The target, a bacterial DUF4280 domain-containing protein: MGYLVCDGATISCAGSVGQSSCSLTVLNAMITSDDNAQATIMDYVPYMNVASFGQCNLSSNPMVAAATAAALGVHTPVTCVPMTVSPWIVGSPTITVNNLPALTDDSTLMCTWGGSISVDDAGQSVVEY

The starting design, a 63-residue minibinder: QFDFYERFESLGLDFIAYILEMLYLATLYSSGSMSSEEAKREFDKIAEKMEEKRAELRAARRQ

This is the structural model for those sequences.
């Protein structure tokens, strides 16, 4: 049992320092769950929907590699720039918004550098999937 | 309402351009065309610009 994800949901990246979170932004307010704009799997656009998670710790991020090398091998996190260039996986198999699967609190999003992004709080607790 | 859509479209294009810059920067560093110190400096510049544009999005959304 879980909840549909809306604007203001809390999401976190496993690759960030302290597994830091940010709020999901849903710009299309035409459809809502409990008066909050309903997210879909297409709400993944960097900085439009998914903001910085603070600092990135991933050694597979070439900018962490560059910062670490510049620090003479001392592991050095860098500002997170969420490289989320593909939709959330999976979303509701049955509930859609404009023919797009509604985003669910068990959905995950992958950053190009290998960070796994997950939903910590759906942003509402009324509409289940 | 209509000006609202125009703002989001323009901001979206700006973010896409910065994401492409980040990918190009990553390519230059990984290929050895850029030192680690240069790459860090350029990354910090792009990241700062993206955060400034994020602030514009937040302001536009409040209107």
């Amino acid at each position: 049992m879980g909840y549909l994800v809306c604007d203001g949901a809390t999401i976190s990246c496993a690759g960030s320092v302290g597994q830091s979170s940010c709020s999901l932004t849903v710009l299309n307010a035409m459809i809502t769950s409990d008066d909050n704009a309903q997210a879909t799997i297409m709400d993944y656009v960097p900085y439009m929907n998914v903001a910085s998670f603070g600092q990135c710790n991933l050694s597979s991020n070439p900018m962490v590699a560059a910062a670490t090398a510049a620090a003479l091998g001392v592991h050095t996190p860098v500002t997170c720039v969420p490289m989320t260039v593909s939709p959330w996986i999976v979303g509701s198999p049955t509930i859609t918004v404009n023919n797009l699967p509604a985003l669910t609190d068990d959905s995950t999003l992958m950053c190009t550098w290998g960070g796994s992004i997950s939903v910590d709080d759906a942003g509402q607790s009324v509409v289940e999937y | 309402q209509f000006d609202f859509y125009e703002r989001f479209e323009s901001l979206g294009l700006d973010f896409i351009a910065y994401i492409l810059e980040m990918l190009y920067l990553a390519t230059l560093y990984s290929s050895g065309s850029m030192s680690s110190e240069e790459a860090k400096r350029e990354f910090d510049k792009i990241a700062e610009k993206m955060e400034e544009k994020r602030a514009e999005l937040r302001a536009a959304r409040r209107q």

The site was largely nonpolar. At one end lay a short target helix bearing P62, M63 and several alanines, with W113 nearby. Target loops supplied the middle (V78, T79, V81, M83, P46, Y47 and M48) and the more polar far end (D7 and T25, beside L27). The binder laid two helices across this surface.

All structures and outcomes here were computed, and statements about binding express the quality of a predicted interface, untested by experiment. Each trial made substitutions in the incumbent, the best design up to that point.

Trial 1 combined Y29A and A47I, and predicted affinity fell sharply. Binder Y29 had rested on target A65 and A66, and binder A47 on target T79. The variant could not be placed reliably, so its contacts were unknown. Removing a ring from one helix or crowding the other with a branched side chain could each have been responsible.

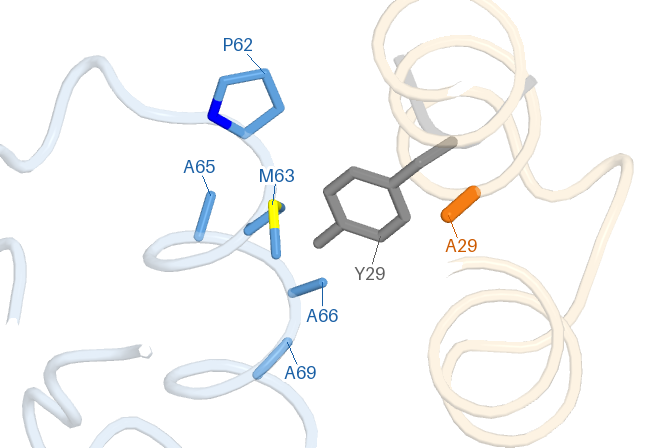
Y29A near target P62, A65 and A66, with the old side chain in gray, the new one in orange and target residues in blue. Only one of the repeated predictions is pictured each time, with dashes for its possible hydrogen bonds; only those that persist from model to model count as bonds in the text.

Trial 2, F15D with S30E, was predicted to weaken binding. In the binder's first helix, F15 had lain against target Y47 and M48, whereas the aspartate met target V45 in a shifted pose. Position 30 only grazed the target before and after. Replacing an aromatic ring with a charge on a nonpolar patch was the likelier cause.

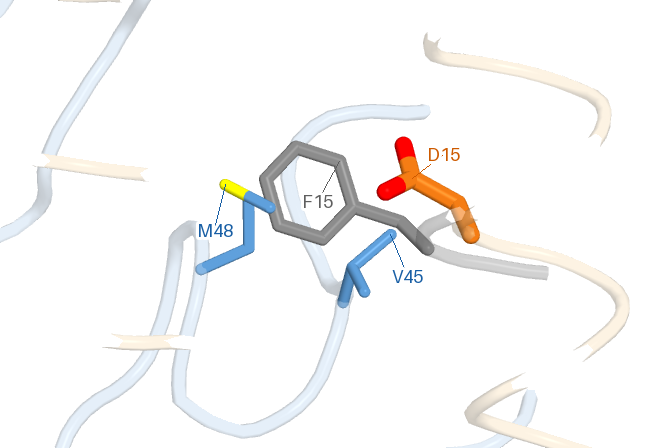
F15D with target V45 and M48, the old binder superimposed on the new pose.

Trial 3 introduced A26I and R58M, and the modelled interaction got stronger. Isoleucine 26, in the first helix, met the same target residues as alanine, P62 and W113, perhaps filling the space between them better. Binder M58 brushed target T25, where arginine had made no lasting contact. Although some contacts elsewhere disappeared, including a hydrogen bond from binder E51 to target Y47, both substitutions entered the incumbent.

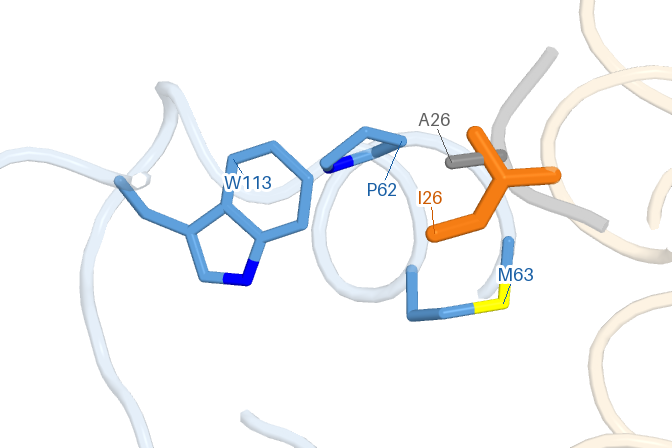
A26I beside target P62, M63 and W113.

Trial 4 made F43M alone, leaving the design less likely to bind, by the model. From the second helix, the phenylalanine had spanned target M63, V78, T79 and V81; methionine kept only M63. The broad, rigid ring apparently bridged the target's helix and loop in a way that a flexible chain could not.

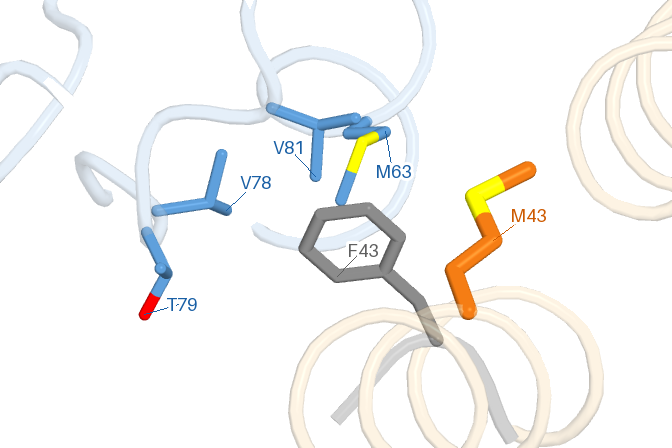
F43M among target M63, V78, T79 and V81.

In trial 5, S36A raised predicted affinity and was carried forward. Both side chains, near the start of the second helix, sat against target A66, A69 and A70. With the partners unchanged, the explanation may be that a methyl group suited this alanine patch better than a hydroxyl did, or that alanine favored the binder's helix.

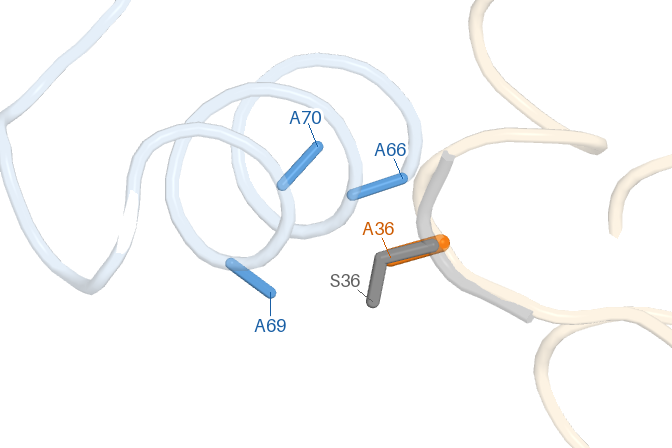
S36A facing target A66, A69 and A70.

Trial 6 brought together F4I, Y5E and K40A; predicted affinity hardly moved, and the incumbent stayed. Binder positions 4 and 5 let go of target L27, and position 4 of target N28 too. Trimming binder K40 reduced its packing on target A67 to a light touch, while binder F43 moved off the target loop toward A66. The contacts did not explain why these losses cost so little.

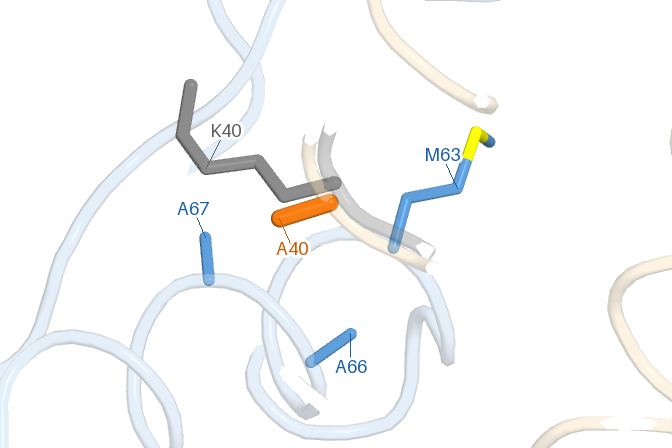
K40A near target M63, A66 and A67.

Trial 7 paired A36F with A39Y, and the modelled interaction became much weaker. Binder F36 remained on the target's alanine patch, exchanging A69 for A67, while binder Y39 only skimmed target M63. Elsewhere, binder M22 lost target M83 and binder I26 lost target W113. Large rings at such a close approach may have wedged the surfaces apart.

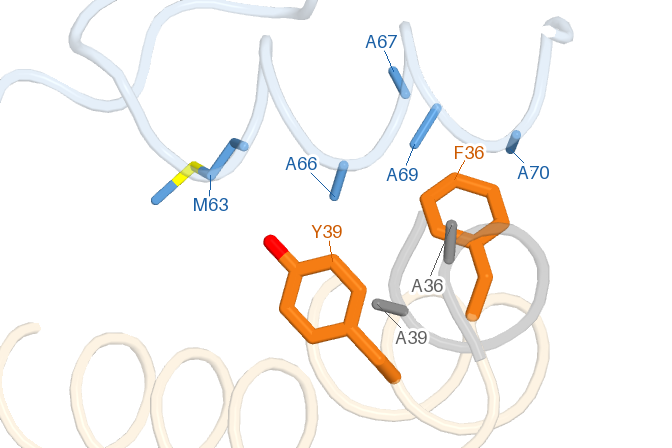
A36F and A39Y alongside target M63, A66, A67, A69 and A70.

With E37D, A39L and A47K in trial 8, predicted affinity fell. The shorter acid at 37 no longer reached target A70, the leucine settled on target M63, and position 47 switched from target T79 to V81. Binder A36 also left the alanine patch entirely, suggesting that the combination had unseated that end of the second helix.

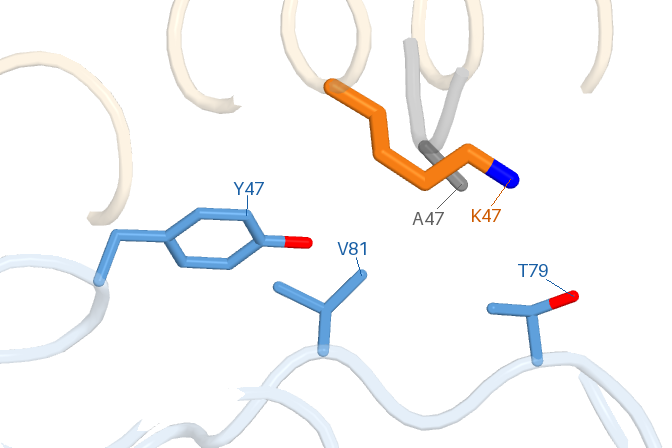
A47K with target Y47, T79 and V81.

Trial 9 repeated F43M, now in the design carrying S36A, and was predicted to weaken binding greatly. Methionine again held target M63 while giving up V78, T79 and V81. Binder M22 also moved from target M83 to M63. The same substitution thus acted in the same direction in both backgrounds, but by different amounts.

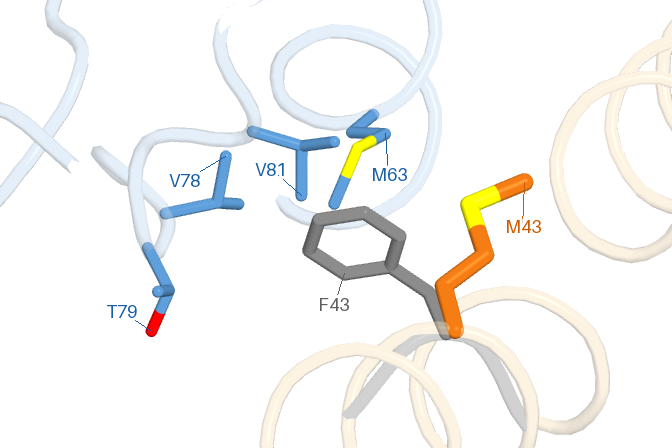
F43M beside target M63, V78, T79 and V81.

Trial 10, F43N with E51R, made the design far less likely to bind, by the model. The asparagine touched target M63 and hydrogen-bonded to the backbone of target T79, and binder D44 gained a hydrogen bond to T79 as well. Position 51 stayed marginal. The new polar contacts seemed a poor exchange for the ring's packing against the target valines.

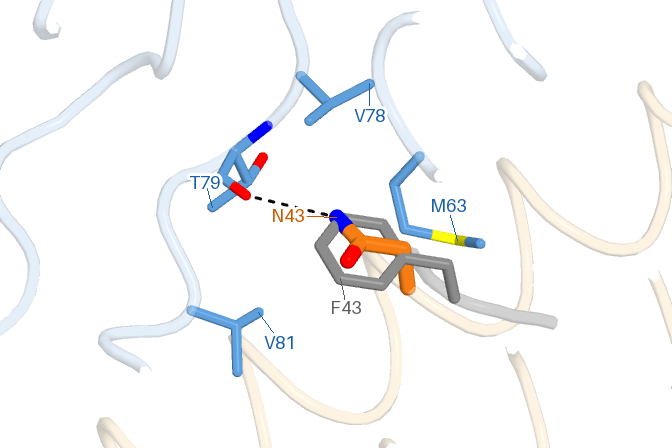
F43N among target M63, V78, T79 and V81.

In trial 11, A36F and F43W sent predicted affinity steeply down. Tryptophan retained target M63 and V81 but lost V78 and T79, and binder F36 again traded target A69 for A67. An aromatic ring at 43 was therefore no guarantee of the same fit, although bulk at 36 might have accounted for much of the decline.

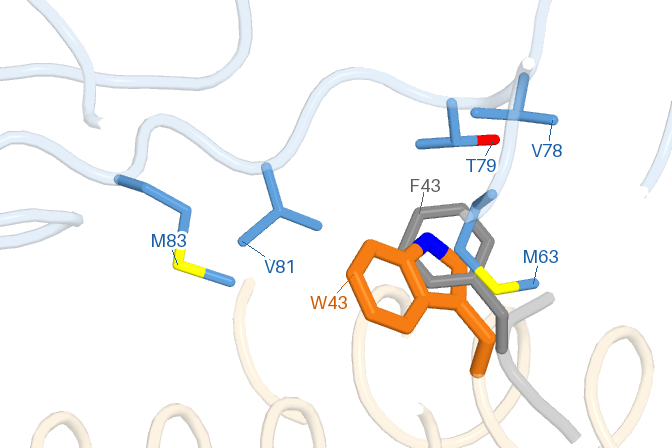
F43W with target M63, V78, T79, V81 and M83.

Trial 12 put L23G and I26R into the first helix, and the modelled interaction weakened markedly. Glycine gave up the leucine's contact with target M83, while arginine still lay against target P62 and W113 but no longer M63. Glycine tends to destabilize helices and a charge is costly to bury, so either could have contributed.

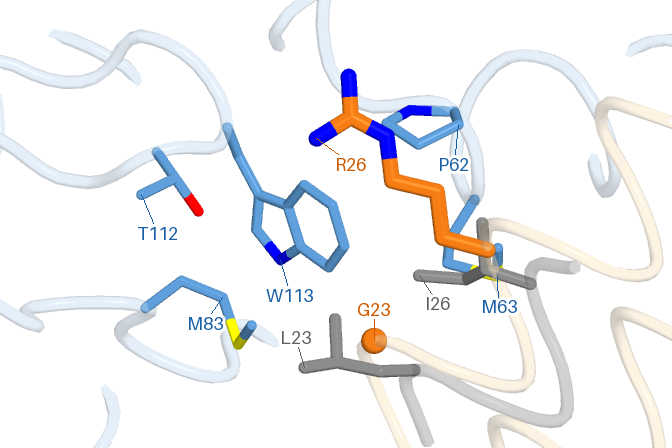
I26R and L23G near target P62, M63, M83 and W113.

Trial 13, F8Y with F15M, left predicted binding about level and was not kept. The tyrosine stayed on target L27, and the methionine preserved the packing on target Y47 and M48. Unlike position 43, position 15 appeared able to do its job with a flexible nonpolar chain.

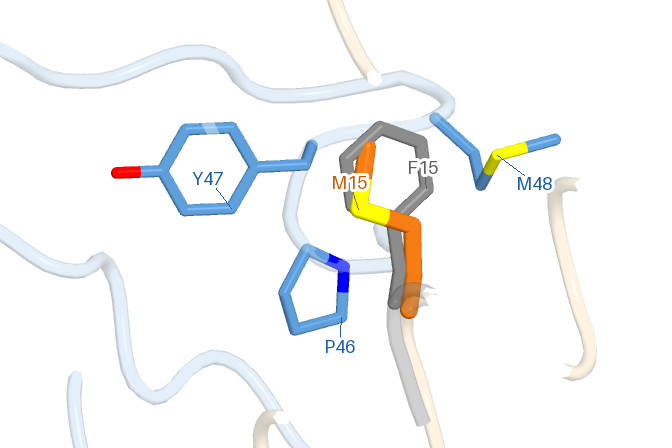
F15M beside target P46, Y47 and M48.

Trial 14 combined F8I, S30R and R61K, which together were predicted to strengthen binding. Binder I8 reached target M48 as well as L27, and binder R30 lay against target P62, where serine had had no stable partner. Lysine 61 kept the arginine's salt bridge to target D7 and its packing on T25 and L27. Added coverage at both ends of the first helix plausibly helped, even though binder L23 loosened from target M83. No substitution could be credited alone, and all three joined the incumbent.

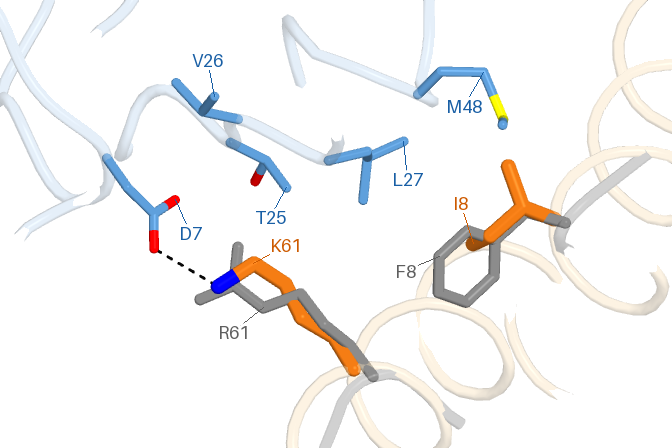
R61K and F8I with target D7, T25, L27 and M48.

After Y5E, I19S and F43M in trial 15, the design was much less likely to bind, by the model. Serine 19 scarcely reached target P46 and M83, which isoleucine had covered, and methionine 43 again held only target M63. Position 5 lost a faint contact with target L27. Thinning the central nonpolar packing on both helices probably explained the drop.

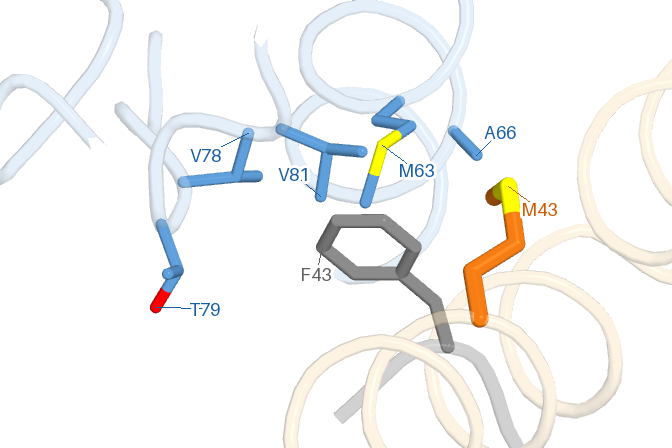
F43M near target M63, A66, V78, T79 and V81.

Trial 16 tested M22W alone, and predicted affinity declined. In the first helix, methionine had lain across target V81 and M83; tryptophan kept V81 but met target M63 in place of M83. The bulky indole seemingly could not follow the loop surface as the slimmer chain had.

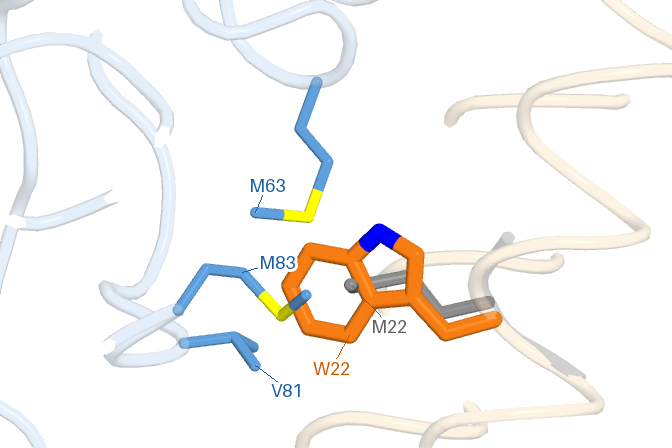
M22W among target M63, V81 and M83.

Trial 17 made Y5E, F43M and K45R, and the modelled interaction got weaker. Neither residue at 45 engaged the target, and position 5 again lost only a glancing contact. Methionine 43 once more released target V78, T79 and V81, making it the leading suspect given its behavior alone.

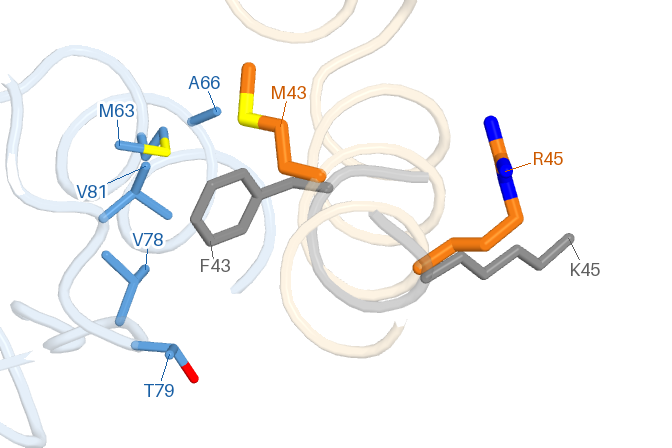
F43M and K45R, shown with target M63, V78, T79 and V81.

Trial 18, Y5E with I26A, lowered predicted affinity. Alanine 26 still touched target P62 and W113, and glutamate 5 lost the tyrosine's light contact with target L27. Together with trial 3, this suggested that the larger side chain filled the space at 26 better, though neither trial isolated it.

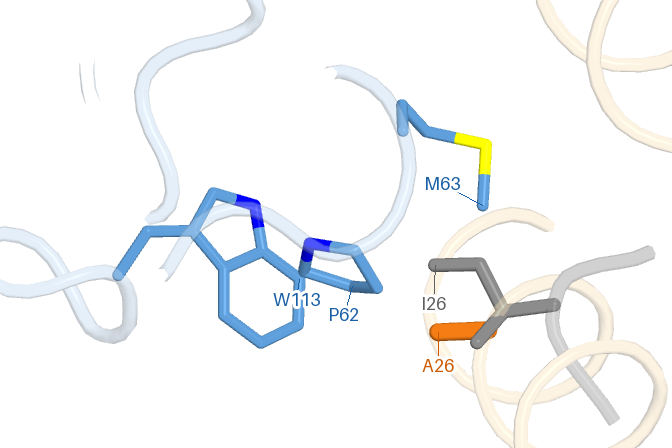
I26A beside target P62, M63 and W113.

In trial 19, L23V and K40A were predicted to weaken binding. Position 23 went from grazing target M83 to resting on V85, and position 40 exchanged target A67 and V78 for M63. The whole binder shifted, separating its I19, M22 and I26 from target M83, V81 and P62, respectively. The longer side chains may have helped hold the original register, although K40A had been tolerated in trial 6.

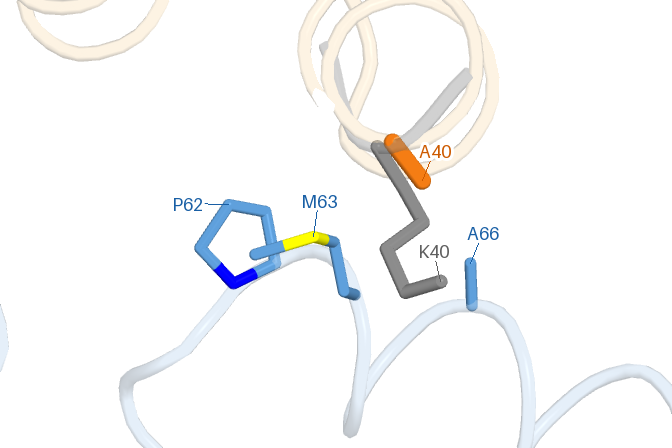
K40A with target P62, M63 and A66, the old binder superimposed on the new pose.

The best design came from trial 14 and carried F8I, A26I, S30R, S36A, R58M and R61K. Its interface was confidently predicted, and by the model it was far more likely to bind than the start.

Its sequence: QFDFYERIESLGLDFIAYILEMLYLITLYRSGSMSAEEAKREFDKIAEKMEEKRAELMAAKRQ

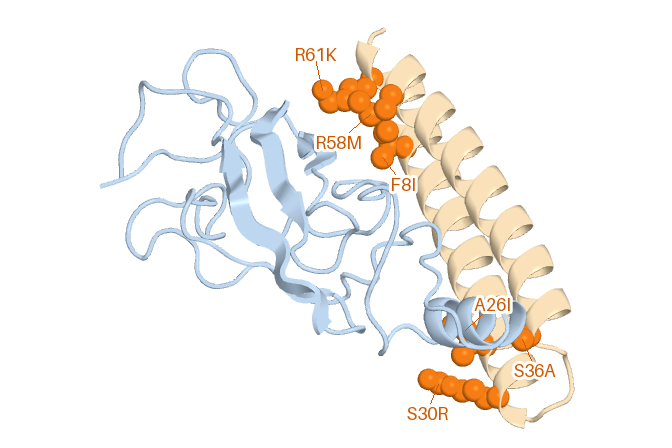
The final complex, with the target in pale blue, the binder in pale orange and side chains that differ from the start as orange spheres.

The predictions favored a continuous nonpolar face with carefully sized side chains. The clearest preferences, each isolated by a single substitution, were phenylalanine at 43 bridging target M63 and the V78 to V81 loop, methionine at 22 across target V81 and M83, and alanine at 36 against the target's alanine patch. Combined substitutions also pointed to isoleucine at 26 against target P62 and W113, and to nonpolar residues at 8, 15 and 19 along target L27, P46 to M48, and M83. At the polar end, the favored design kept a positive charge at 61 for target D7, and binder R54, never varied, hydrogen-bonded to target T25 and the Y47 backbone.

The predictions disfavored every design that replaced binder F43, as well as those with large rings at 22 or 36, charges at 15 or 26, larger residues at 39 or 47, or shortened side chains at 19, 23 or 29. Most of those warnings came from combined substitutions, so they were less certain for any one position.